Shaping a minibinder against a Flavihumibacter DUF3347 protein

The site on this DUF3347 domain-containing protein from Flavihumibacter posed a problem of mixed chemistry. Across its helices and strands, methionine and tyrosine side chains lay among acidic and basic ones, so a binder had to cover greasy surface without stranding charges. Every structure and binding effect described here was a computed prediction, and none was measured.

Target sequence: MKIYLIIATLLFSAVTHAQEKDPVMQVIDQYMKVKDALVKSDATAAAKEAGLLLKILQSPKMDNLAMDIKTIAATKDLEKQRAAFASLSADMYMQVRASKIHTTLYYLHCQKYNNGRGASWLSKESVIRNPYYGNAMPPCGSIVETLRPK

Starting binder, a helical protein of 69 residues: VDFEDNPRDFARAVREARRALRSGSADPEMAERFLARMGSPGAQRYYRPLDPRGKAEIRRLLERFVRLR

Residues are numbered along each chain. Each step tested a binder mutation against the incumbent, the best design up to that point.

Step 1. A36D changed an alanine in binder helix 2 that only grazed target R97. Predicted affinity was higher, and the mutation was kept. The aspartate formed a salt bridge with R97, which probably outweighed the loss of a hydrogen bond from binder E63 to target H109.

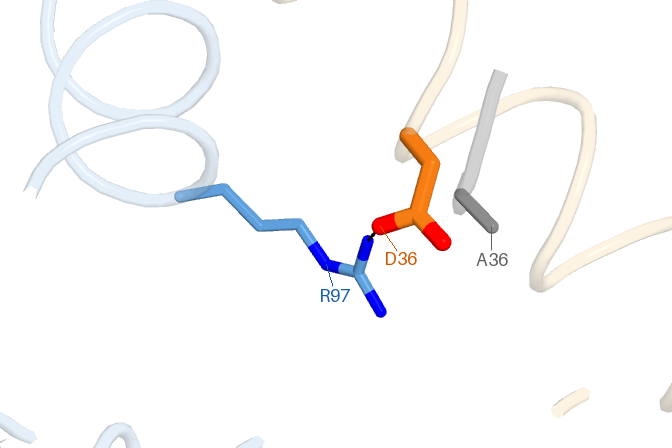
A36D beside target R97, with the old side chain in gray, the new one in orange and the target in blue. These views use one predicted model apiece and draw its polar contacts as dashes; the discussion ignores those that don't recur across predictions.

Step 2. L62V shortened a helix 4 leucine that rested against target Y93 and M94. This was predicted to be helpful and joined the incumbent. Valine touched the same residues, so the contacts did not explain the gain, though a smaller side chain may have fitted more comfortably.

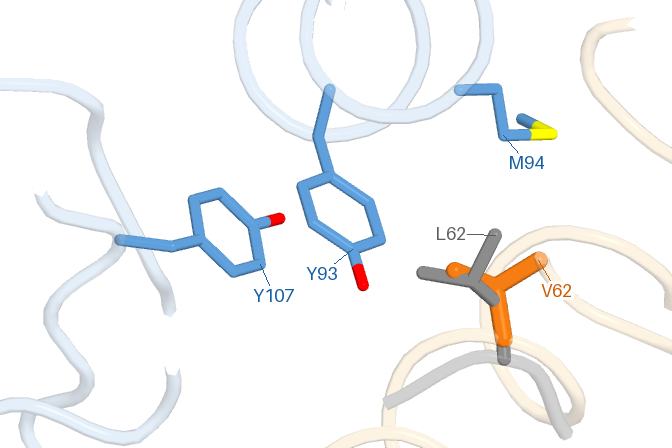
L62V with target Y93, M94 and Y107.

Step 3. Y47M replaced a helix 3 tyrosine that lay against target D91 and M94 and hydrogen-bonded to D91. Predicted affinity fell steeply, and the tyrosine stayed. Methionine still reached M94 but lost D91, suggesting that the position needed both a nonpolar surface and a hydrogen-bond donor.

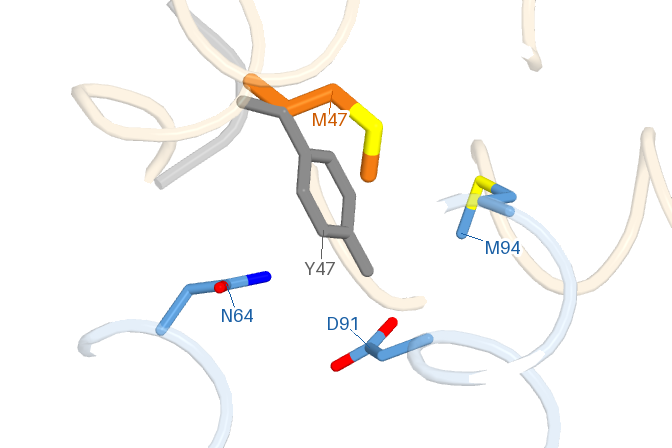
Y47M with target N64, D91 and M94.

Step 4. D36E lengthened the acid paired with target R97. The change was predicted to be harmless but no better, so aspartate remained. Glutamate preserved the salt bridge, and charge apparently mattered more than reach.

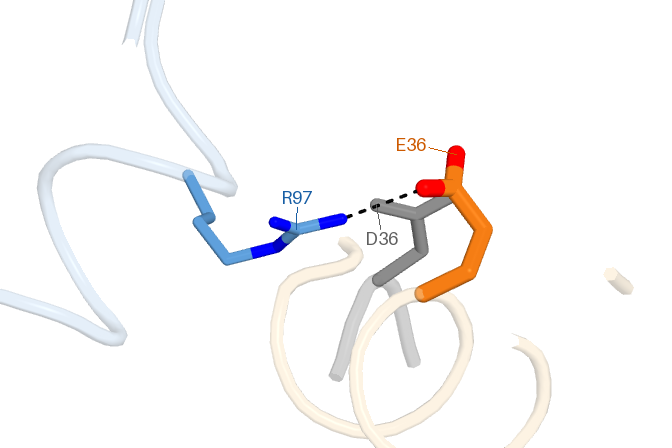
D36E beside target R97.

Step 5. G39P altered a helix 2 glycine lying close to target M94 and A98. It was predicted to be severely harmful and was dropped. The variant could not be placed reliably on the target. Proline lacks an amide hydrogen and restricts the backbone, so it may have distorted this close approach.

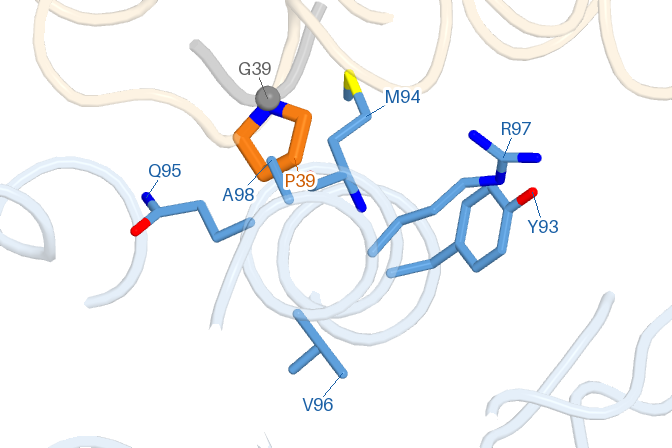
G39P laid onto the earlier pose, with target Y93 through A98.

Step 6. L35R put a charge on a helix 2 position where leucine leaned on target R97. Predicted affinity hardly moved, and leucine was retained. The arginine hydrogen-bonded to target Y93 and formed a salt bridge with target E145, but crowding the positive R97 and losing binder R69's packing against E145 may have cancelled those gains.

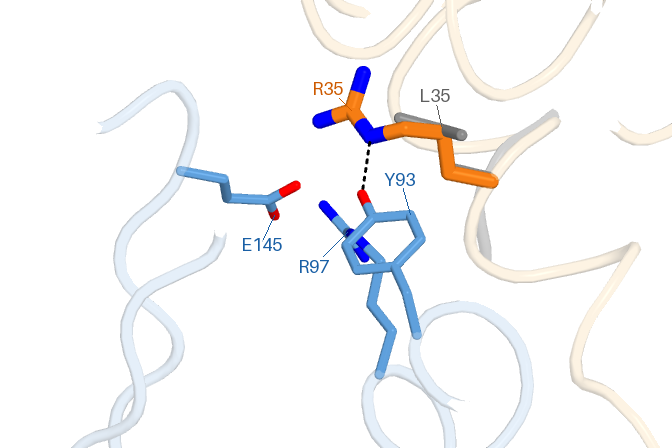
L35R with target Y93, R97 and E145.

Step 7. Q44Y enlarged a helix 3 glutamine that brushed target N64, M94 and Q95. The result was a much lower predicted affinity, and the incumbent stood. Tyrosine hydrogen-bonded to N64 and Q95 and lay against M94 and target A98, but binder D36 lost its salt bridge, and binder Y47 and R59 lost some packing. The ring probably pushed the binder out of its seat.

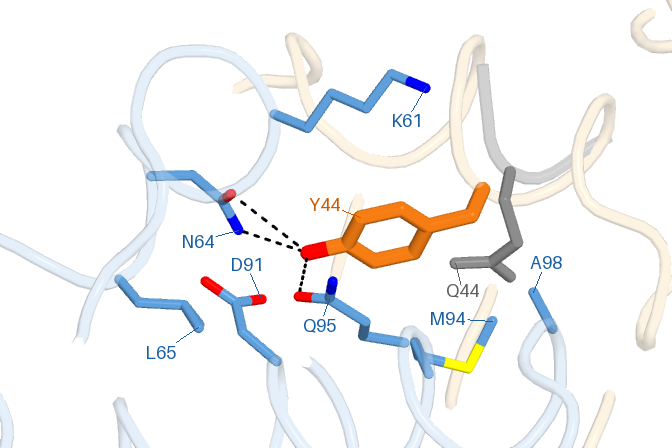
Q44Y, with the old binder laid onto the new pose, near target N64, M94, Q95 and A98.

Step 8. E63D shortened a helix 4 glutamate that hydrogen-bonded to target Y107 and S120. The mutation was predicted to be harmless, without a gain to justify keeping it. Aspartate gave up those bonds and only skimmed S120, so they seemed to be worth little, perhaps because water could replace them.

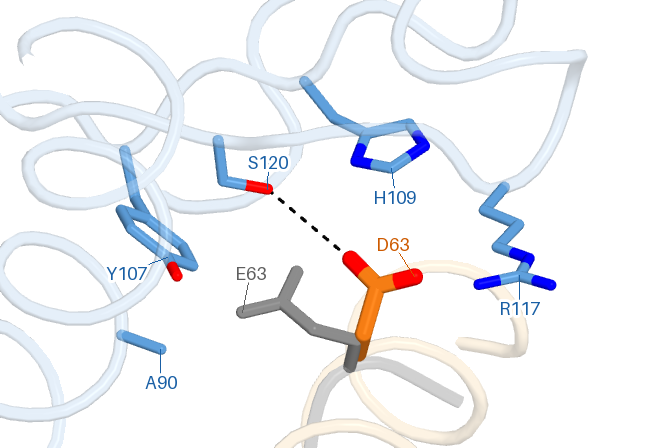
E63D near target Y107, H109 and S120.

Step 9. P41E replaced a helix 3 proline that had no consistent contact with the target. Predicted affinity rose, and the variant became the incumbent. The glutamate settled against target K61. Opposite charges plausibly helped, although no salt bridge appeared in this model, and removing proline might also have mattered.

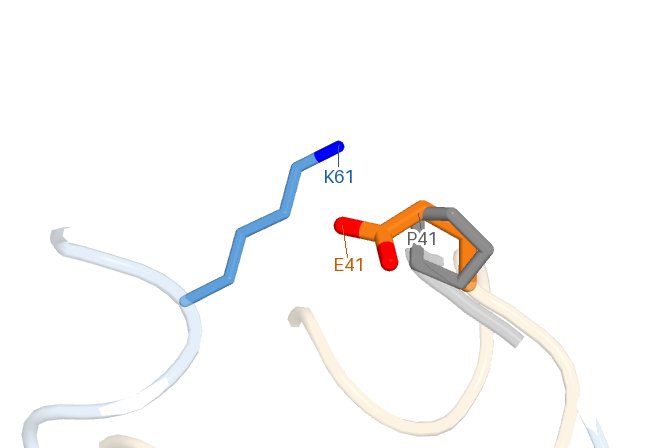
P41E beside target K61.

Step 10. R59Y exchanged a helix 4 arginine that lay across target S87 and A90 and formed a salt bridge with target D91. Predicted affinity was far lower, so arginine stayed. Tyrosine hydrogen-bonded to S87 and D91 and reached target M94, while binder V62 lost M94 and binder E41 lost target K61. A neutral ring was apparently a poor substitute for a flexible cation.

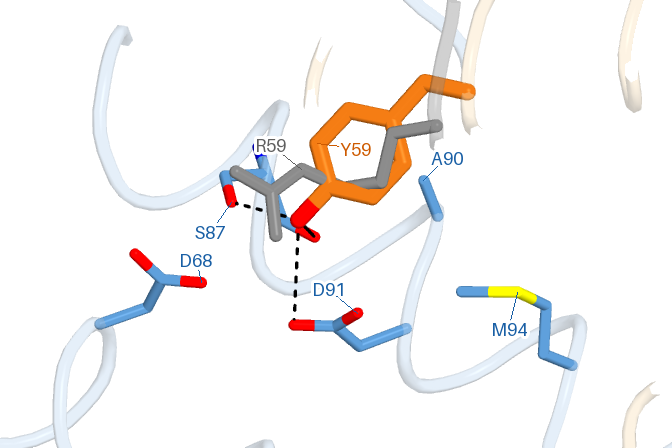
R59Y with target S87, A90, D91 and M94.

Step 11. R67I changed a helix 4 arginine resting on target H109. It was predicted to be helpful and was carried forward. Isoleucine kept that contact; elsewhere, binder R48 gained a hydrogen bond to target Q95 and binder L35 lost its packing against target R97. A compact nonpolar group may have covered the histidine at less cost than a long, charged one.

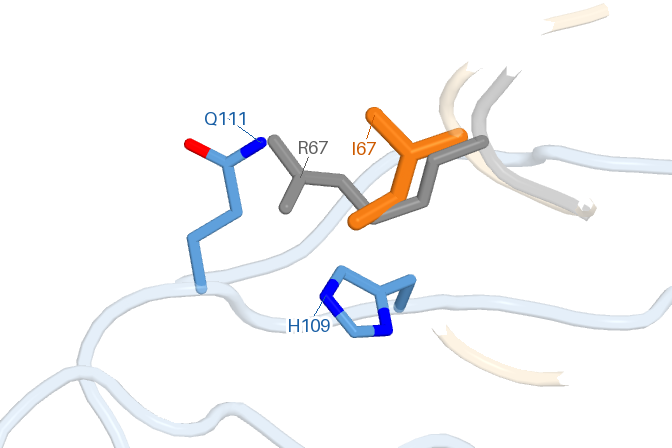
R67I with target H109 and Q111.

Step 12. L35A trimmed the leucine whose backbone hydrogen-bonded to target R97. Predicted affinity dropped sharply, and the mutation was discarded. Alanine touched R97, but binder M38 lost target M94, and the hydrogen bonds from binder G39 to target A98 and binder R48 to target Q95 disappeared. Since arginine had been tolerated, a long side chain probably helped hold helix 2 in place.

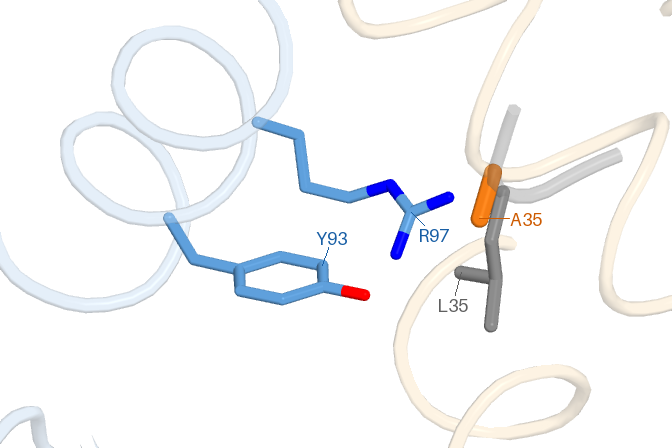
L35A with target Y93 and R97.

Step 13. D2S altered a loop residue near the binder's N-terminus with no lasting target contact. Predicted affinity was essentially unchanged, and so was the incumbent. Serine also stayed clear of the target, which likely explained the indifference.

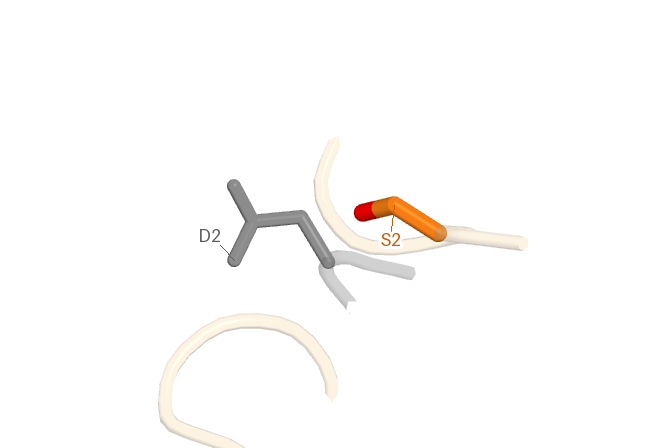
D2S, with the old binder laid onto the new pose and no target residue near enough to draw.

Step 14. G39W placed an indole on the glycine that shared a backbone hydrogen bond with target A98. This was predicted to be very harmful and was not adopted. Tryptophan pressed against target Y93, M94 and R97, but the backbone bonds at binder positions 35 and 39 were gone. Its bulk probably held the helices apart.

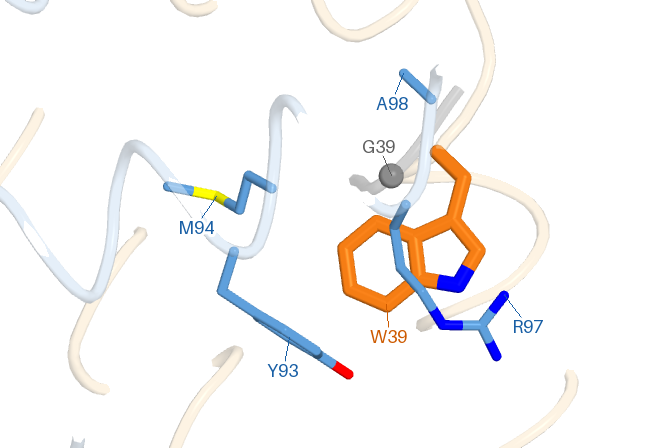
G39W with target Y93, M94, R97 and A98.

Step 15. K55Q neutralized a helix 4 lysine that just reached target N64. The prediction showed no real change in affinity, and lysine remained. Glutamine made the same glancing contact, suggesting that the charge contributed little.

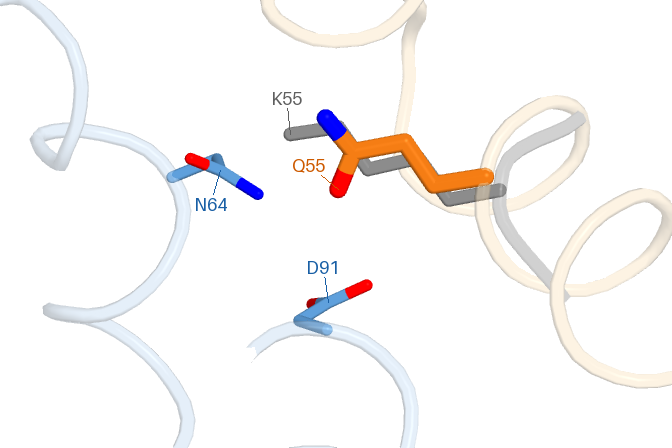
K55Q near target N64 and D91.

Step 16. G39E put an acid on the glycine whose backbone bonded to target A98. Predicted affinity was lower, and glycine was kept. Glutamate formed a salt bridge with target R97, but the backbone bond vanished, as did binder R48's hydrogen bonds to target K61 and Q95. The charge pair may have softened the penalty relative to proline and tryptophan, yet every replacement pointed to a lack of room.

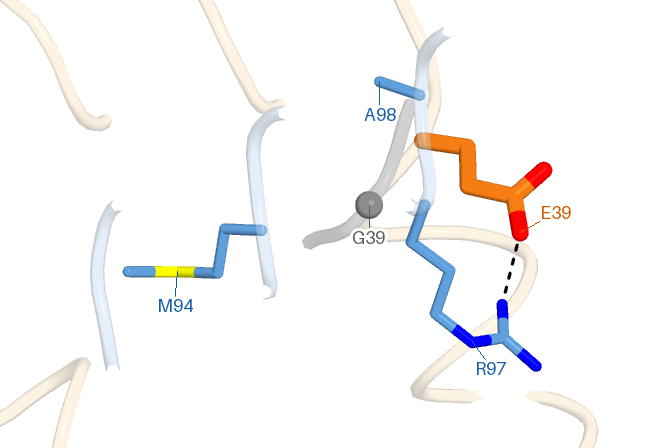
G39E with target M94, R97 and A98.

Step 17. P52R replaced a helix 4 proline that made no sustained target contact. It was predicted to be harmless but offered no advantage, and the incumbent held. Arginine found no steady partner either, and a new salt bridge between binder E41 and target K61 brought no evident benefit.

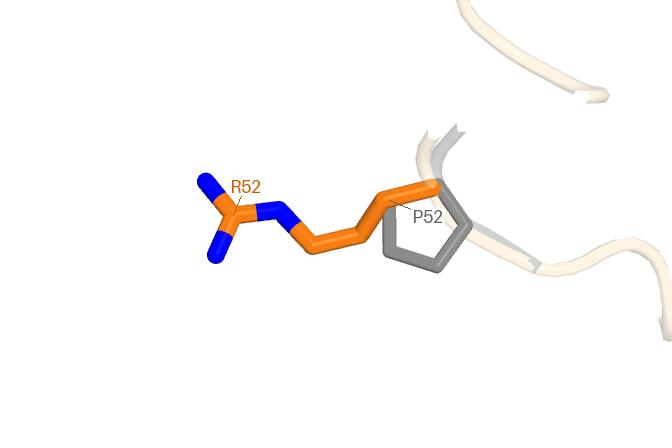
P52R, with no target residue near enough to draw.

The best design overall carried A36D+P41E+L62V+R67I. Its interface was modelled with confidence, and its predicted affinity was far higher than that of the starting binder.

Final sequence: VDFEDNPRDFARAVREARRALRSGSADPEMAERFLDRMGSEGAQRYYRPLDPRGKAEIRRLVERFVILR

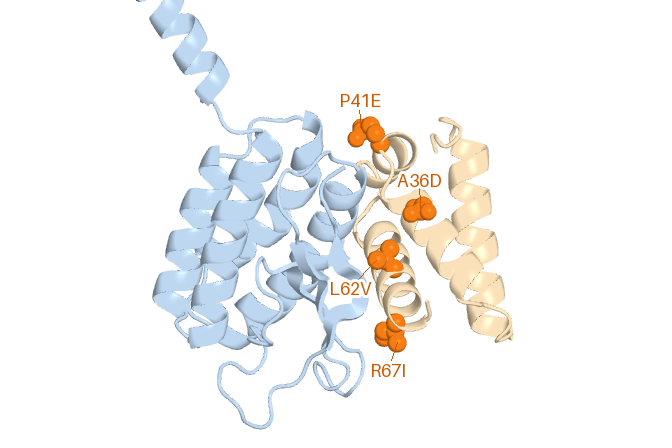
The final complex, with the target in pale blue, the binder in pale orange and the mutated side chains as orange spheres.

The predictions favored a binder that hugged the target helix running from S87 to A98. That meant glycine at binder position 39 for a close backbone approach, a long side chain at 35, and tyrosine at 47 and arginine at 59 to serve target D91. Acids were favored at binder 36, facing target R97, and at 41, beside target K61. Compact branched side chains suited binder 62, against target Y93 and M94, and 67, against target H109. Binder R48, V66 and R69 also lined the interface but were never varied, while positions 2, 52, 55 and 63 tolerated the changes tried.

The changes to avoid were a side chain at binder 39, truncation at 35, loss of the polar group at 47, and a bulky ring at 44 or 59. Added contacts brought no predicted benefit when they came at the expense of the existing fit.